# Reshaping a minibinder for a diatom L domain-like protein

A phenylalanine at the very end of the target chain marked this binding site, where it joined other aromatic side chains near a polar, partly acidic surface. The target was an L domain-like protein from Odontella aurita, and the binder a 63-residue miniprotein. All structures and binding effects were computed rather than measured, and may be mistaken.

Target sequence: MMTGLDLENFVKEGSDKLKWLTLTGNSLAKGSSIPQAIGGMTELTVLDLGDVGLTGKIPESLGDCSKLLALFLGSNELTGTIPSILGDLALLQVLSVDSNKLTGRVPASLGNLTSLAEFTVFDNNLSGSMPASICTLRGSSMYMMFASDCLQDDNVTVPSVVCECCDMCCNGGFCCFLEFDSCFDLSSF

Starting binder: MAKKIKTVDFPNGKVQYELDEEGNILLASFRRKGGGILLLKDVKSEDDVESYKEDPNKLIILQ

Each round mutated the running best binder, initially this starting design, and only improvements were carried forward.

## The hydrophobic patch and its rim

Round 1 combined p.Ile37Arg and p.Asp42Glu. Binder Ile37 nestled among target Phe122, Met145, Met168, Phe177, Phe184 and Phe189, while Asp42 grazed target Met142 and Tyr143. The pair was predicted to be severely damaging. No reliable binding arrangement emerged, plausibly because a charge had entered an oily patch.

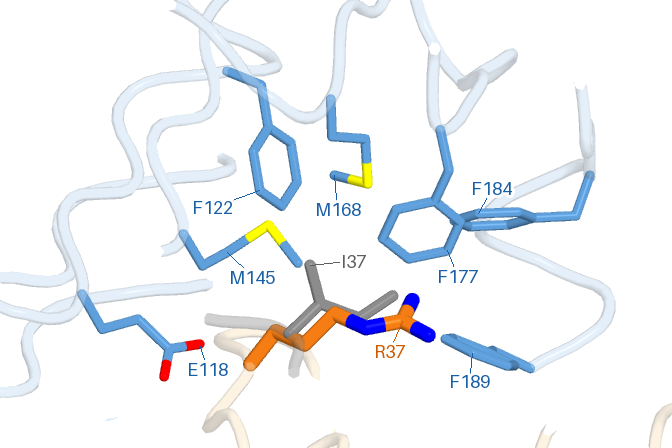
Mutation p.Ile37Arg (old side chain gray, new orange), with target residues including Phe122, Met145 and Phe177 in blue. Here and below, any dashes link polar atoms that lie close in one sampled model; the text follows the consensus of the predictions, so the two can differ.

Round 2 made p.Gln16Glu and p.Ile60Leu. Binder Gln16 touched target Phe189 and hydrogen-bonded to the Ser188 backbone; Ile60 had no stable contact. The predicted effect was damaging. Glu16 lost the hydrogen bond, perhaps because a carboxylate cannot donate one.

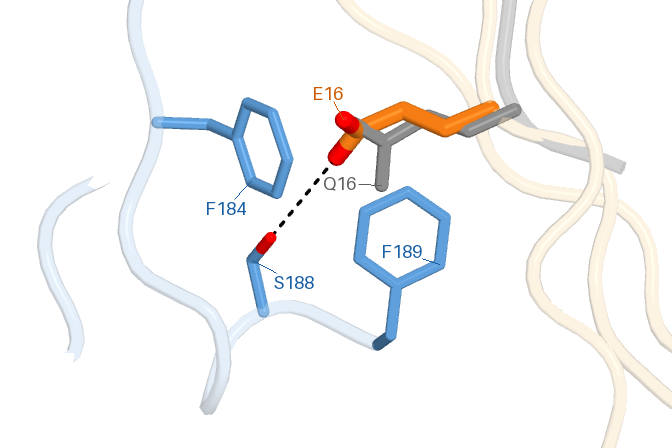
Mutation p.Gln16Glu beside target Phe184, Ser188 and Phe189.

Round 3 introduced p.Gly36Tyr, p.Leu38Gln and p.Leu39Tyr along the binder's fourth strand. Gly36's backbone bonded to target Asp98, Leu38 met target Glu118, and Leu39 rested against target Met145, Phe177 and Phe180. Together they were predicted to be strongly damaging. The binder could not be placed confidently, suggesting crowding by the tyrosines.

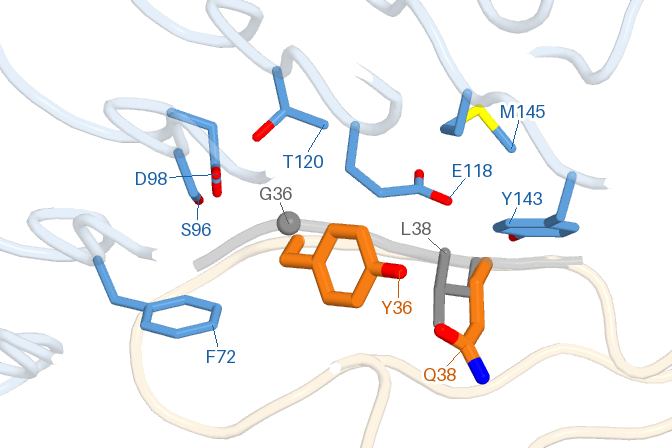
Mutations p.Gly36Tyr and p.Leu38Gln near target Asp98 and Glu118.

Round 4 tested p.Ile37Tyr in the hydrophobic patch, p.Leu38Glu beside target Glu118, and p.Asn57Gln at a position without lasting contacts. This set was predicted to be damaging. Tyr37 gained a backbone bond to Glu118 but lost target Phe122 and Met145, and Glu38 probably repelled Glu118.

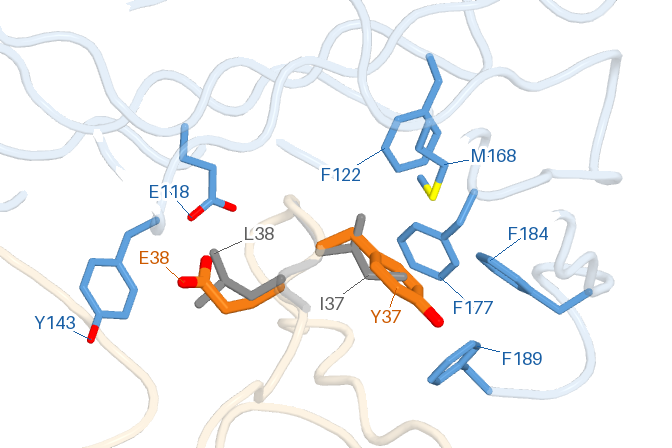
Mutations p.Ile37Tyr and p.Leu38Glu with target Glu118, Phe122 and Phe177.

In round 5, p.Gln16Thr, p.Lys33His and p.Leu39Phe replaced residues touching target Ser188 and Phe189, Thr24, and the hydrophobic patch, respectively. Modelling rated them heavily damaging. Thr16 and His33 scarcely reached the target, and Phe39 lost target Phe180, so several losses may have added up.

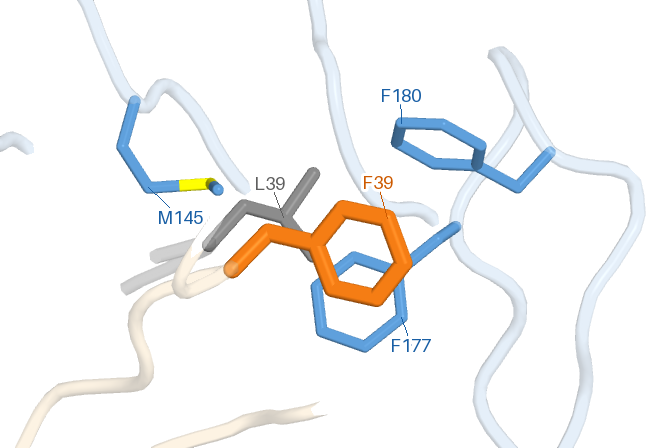
Mutation p.Leu39Phe against target Met145, Phe177 and Phe180.

## Between the polar surface and the aromatic tail

Round 6 brought p.Gln16Tyr, p.Gly35Asn and p.Leu38Ile. Binder Gln16 bonded to target Ser188, Gly35 skimmed the surface around target Phe72, and Leu38 touched target Glu118. The combination was predicted to be damaging. Asn35 gained hydrogen bonds to target Asp48 and Gly74, but these apparently did not repay the loss of the Ser188 bond and of binder Gly34's backbone bond to Gly74.

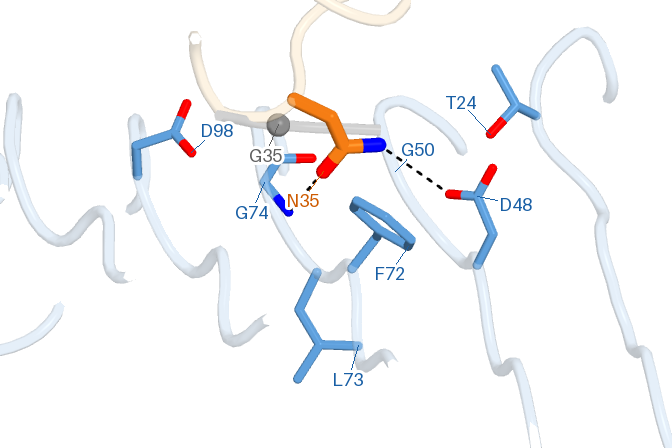
Mutation p.Gly35Asn near target Asp48, Phe72 and Gly74.

Round 7 applied p.Leu27Phe, p.Arg31Trp and p.Asp42Glu. Binder Leu27 lay against target Phe177 and Phe180, Arg31 formed a salt bridge with target Asp98 and a hydrogen bond with Ser99, and Asp42 was peripheral. The computed outcome was damaging. Trp31 traded its polar partners for hydrophobic ones, while binder Lys14, Gln16 and Ile37 each lost contacts, possibly displaced by the bulky ring.

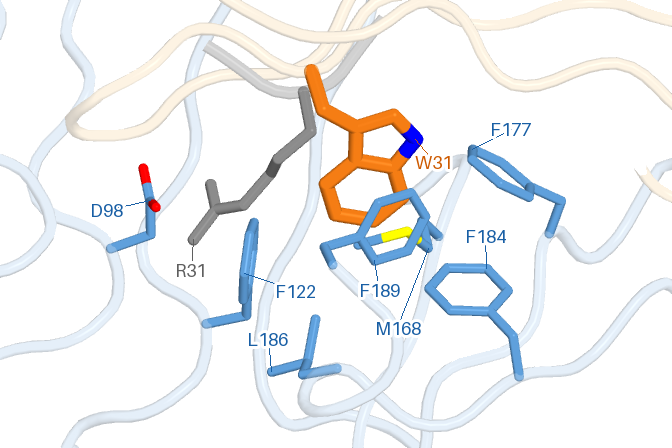
Mutation p.Arg31Trp among target Asp98, Phe184, Leu186 and Phe189.

Round 8 comprised p.Ser29Ala, p.Arg32Lys and p.Leu38Lys. Binder Ser29 touched target Phe177, while Arg32 lay on target Phe72 and paired with Glu118, which binder Leu38 also touched. The trio was predicted to be advantageous and became the running best. Ala29 added target Phe189, Lys32 moved its salt bridge to target Asp48, and Lys38 stayed against Glu118. Giving each acid a positive neighbor may have helped.

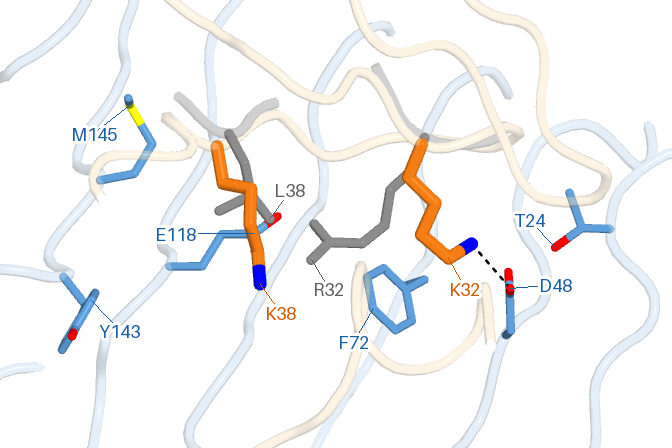
Mutations p.Arg32Lys and p.Leu38Lys with target Asp48, Phe72 and Glu118.

Round 9 tried p.Lys3Arg, p.Gly34Asp and p.Leu39Met. Binder Lys3 brushed target Asp181, Gly34 bonded backbone to backbone with target Gly74, and Leu39 occupied the hydrophobic patch. These were predicted to be severely damaging. No dependable complex remained to explain why, though the loop may need a conformation that glycine adopts most easily.

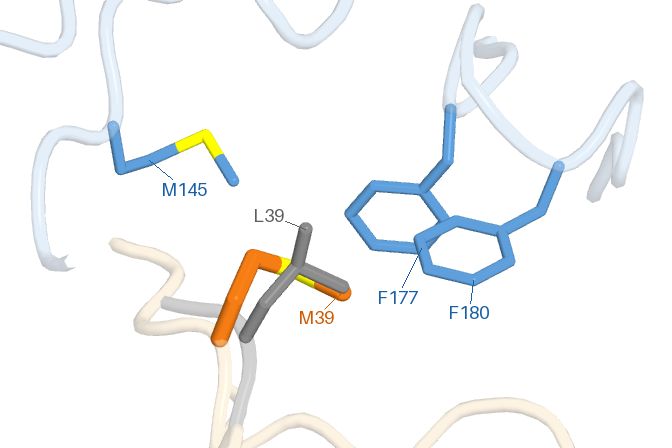
Mutation p.Leu39Met, overlaid on the earlier design's pose, with target Met145, Phe177 and Phe180.

Round 10 paired p.Gly35His, at the glycine skimming target Phe72, with p.Lys38Thr, at the lysine against target Glu118. A strongly damaging effect was predicted. His35 bonded to target Asp48 and covered Phe72, seemingly displacing binder Lys32 from that ring, while the shorter, neutral Thr38 hardly reached Glu118.

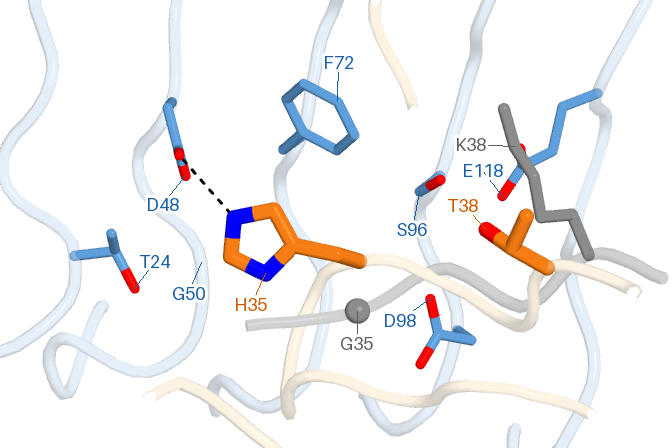
Mutations p.Gly35His and p.Lys38Thr near target Asp48, Phe72 and Glu118.

Round 11 made p.Gln16Arg and p.Ala29Gly. Both old residues touched target Phe189, and Ala29 also met target Phe177. Predicted to be advantageous, both mutations entered the running best. Arg16 extended to target Phe184, perhaps because its long, flat-ended side chain suits aromatic rings. Gly29 made little contact, and binder Arg31 exchanged target Asp98 and Phe122 for Leu186, suggesting that its salt bridge was dispensable.

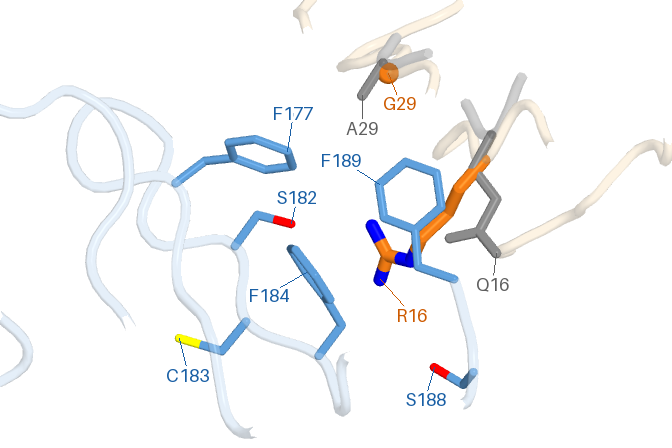
Mutations p.Gln16Arg and p.Ala29Gly beside target Phe177, Phe184 and Phe189.

Round 12 combined p.Lys14Glu, p.Lys33Arg and p.Gly36Gln. Binder Lys14 leaned on target Phe189, Lys33 grazed target Thr24, and Gly36 bonded to target Asp98. The result was predicted to be very damaging. Gln36 reached target Phe72 and Glu118, but the Asp98 bond vanished and binder Ile37 lost target Met145, as though the strand had lifted. Glu14 largely withdrew from Phe189.

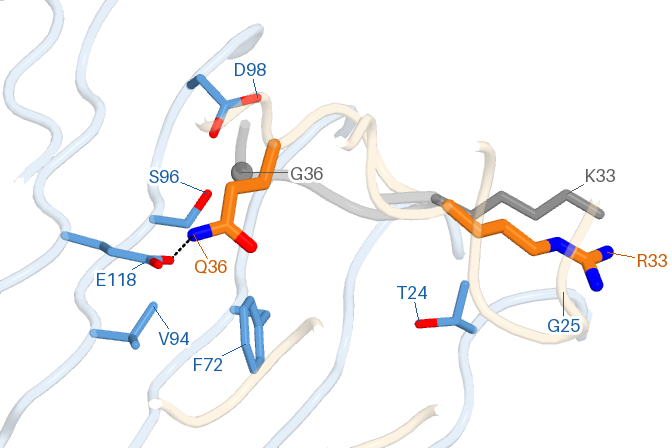
Mutations p.Gly36Gln and p.Lys33Arg with target Thr24, Phe72, Asp98 and Glu118.

Round 13 introduced p.Lys14Tyr, p.Gly34Arg and p.Lys41Met. Binder Lys14 met target Phe189, Gly34 bonded to target Gly74, and Lys41 touched target Met142 and paired with Glu179. Prediction marked the set as severely damaging. The binder's placement became uncertain, as with the earlier Gly34 replacement, although neither round isolated that position.

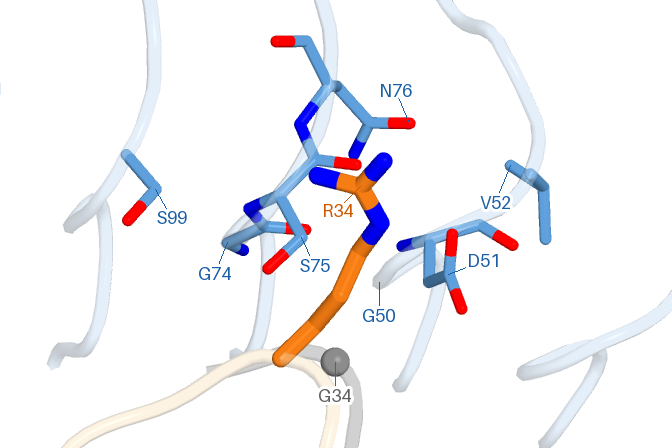
Mutation p.Gly34Arg, overlaid on the earlier design's pose, near target Asp51, Gly74 and Ser75.

Round 14 shortened side chains through p.Arg16Val, p.Lys32Gly and p.Ile37Val. These had engaged target Phe184 and Phe189, Asp48 and Phe72, and the hydrophobic patch, respectively. The change was predicted to be strongly damaging. Val16 lost Phe184, Gly32 held nothing steadily, and Val37 lost target Met145 and Phe189, probably all for lack of reach.

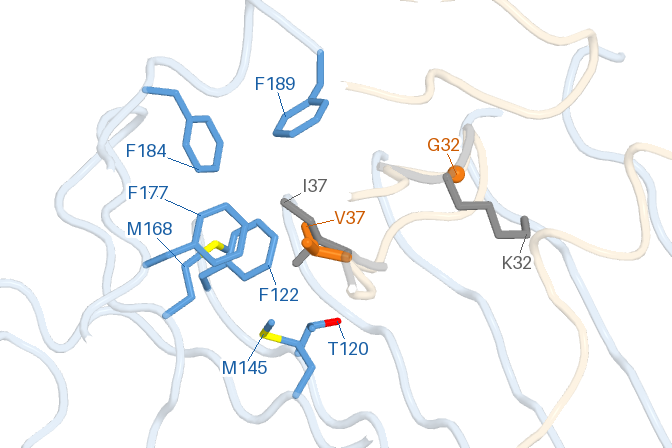
Mutations p.Ile37Val and p.Lys32Gly with target Phe122, Met145 and Phe189.

## The edges of the interface

Round 15 tested p.Val15Ile, p.Leu27Met and p.Lys41Tyr. Binder Val15 brushed target Phe189, Leu27 touched target Phe180, and Lys41 engaged target Met142 and Glu179. This combination was predicted to be advantageous and became the running best. Ile15 remained marginal, but Met27 added target Phe177 and Ser182. Tyr41 lay against Met142, Glu179 and Phe180 and hydrogen-bonded to Glu179, so broader packing plausibly outweighed the lost salt bridge.

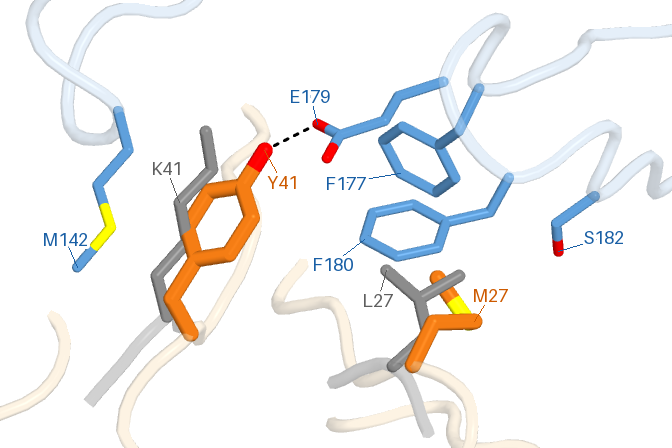
Mutations p.Leu27Met and p.Lys41Tyr against target Met142, Phe177, Glu179 and Phe180.

Round 16 brought p.Ile15Leu, p.Glu18Arg and p.Leu62Met. Binder Ile15 grazed target Phe189, Glu18 hydrogen-bonded to target Ser182, and Leu62 sat against target Leu69, Ala70 and Val94. The predicted effect was heavily damaging. Met62 shifted to target Ala117, and binder Arg18 and Arg16 were both left without bonds to Ser182, possibly because the neighboring arginines repelled each other.

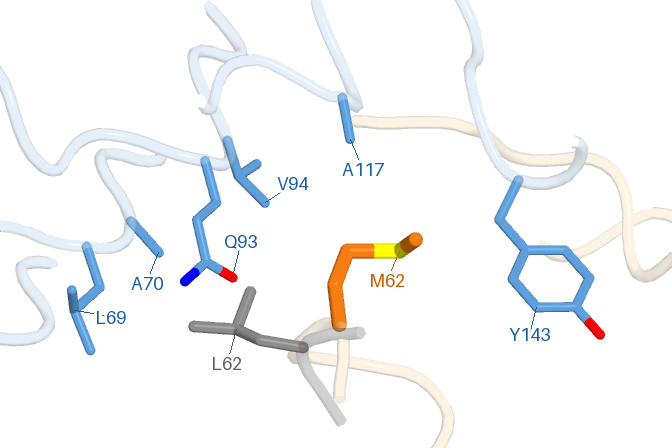
Mutation p.Leu62Met near target Leu69, Ala70, Val94 and Ala117.

## The whole interface

The best design came from round 15 and was predicted to be far better than the start. Its net mutations were p.Val15Ile, p.Gln16Arg, p.Leu27Met, p.Ser29Gly, p.Arg32Lys, p.Leu38Lys and p.Lys41Tyr.

Final binder: MAKKIKTVDFPNGKIRYELDEEGNILMAGFRKKGGGIKLLYDVKSEDDVESYKEDPNKLIILQ

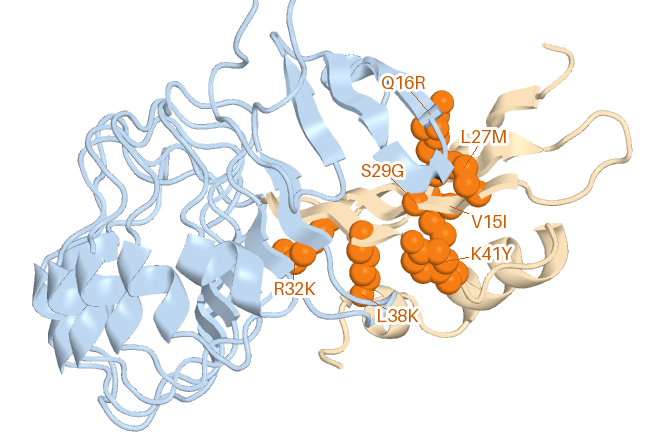
The final complex, with the target pale blue, the binder pale orange, and side chains differing from the start as orange spheres.

Because mutations always came in groups, preferences at single positions remained inferences. The predictions favored a binder with aliphatic Ile37 and Leu39 on the hydrophobic patch, flanked by Met27 and Tyr41, and with Leu62 on the separate patch around target Val94. They favored long, basic side chains at binder positions 14, 16 and 31 along the target's aromatic tail, a small residue at 29, and Glu18 beside target Ser182. On the polar surface, they favored lysines at 32 and 38 facing target Asp48 and Glu118, and glycines at 34 to 36 that let the backbone approach closely. They disfavored side chains on those glycines, charge or altered size at 37, aromatic rings at 39, and an acid facing target Glu118.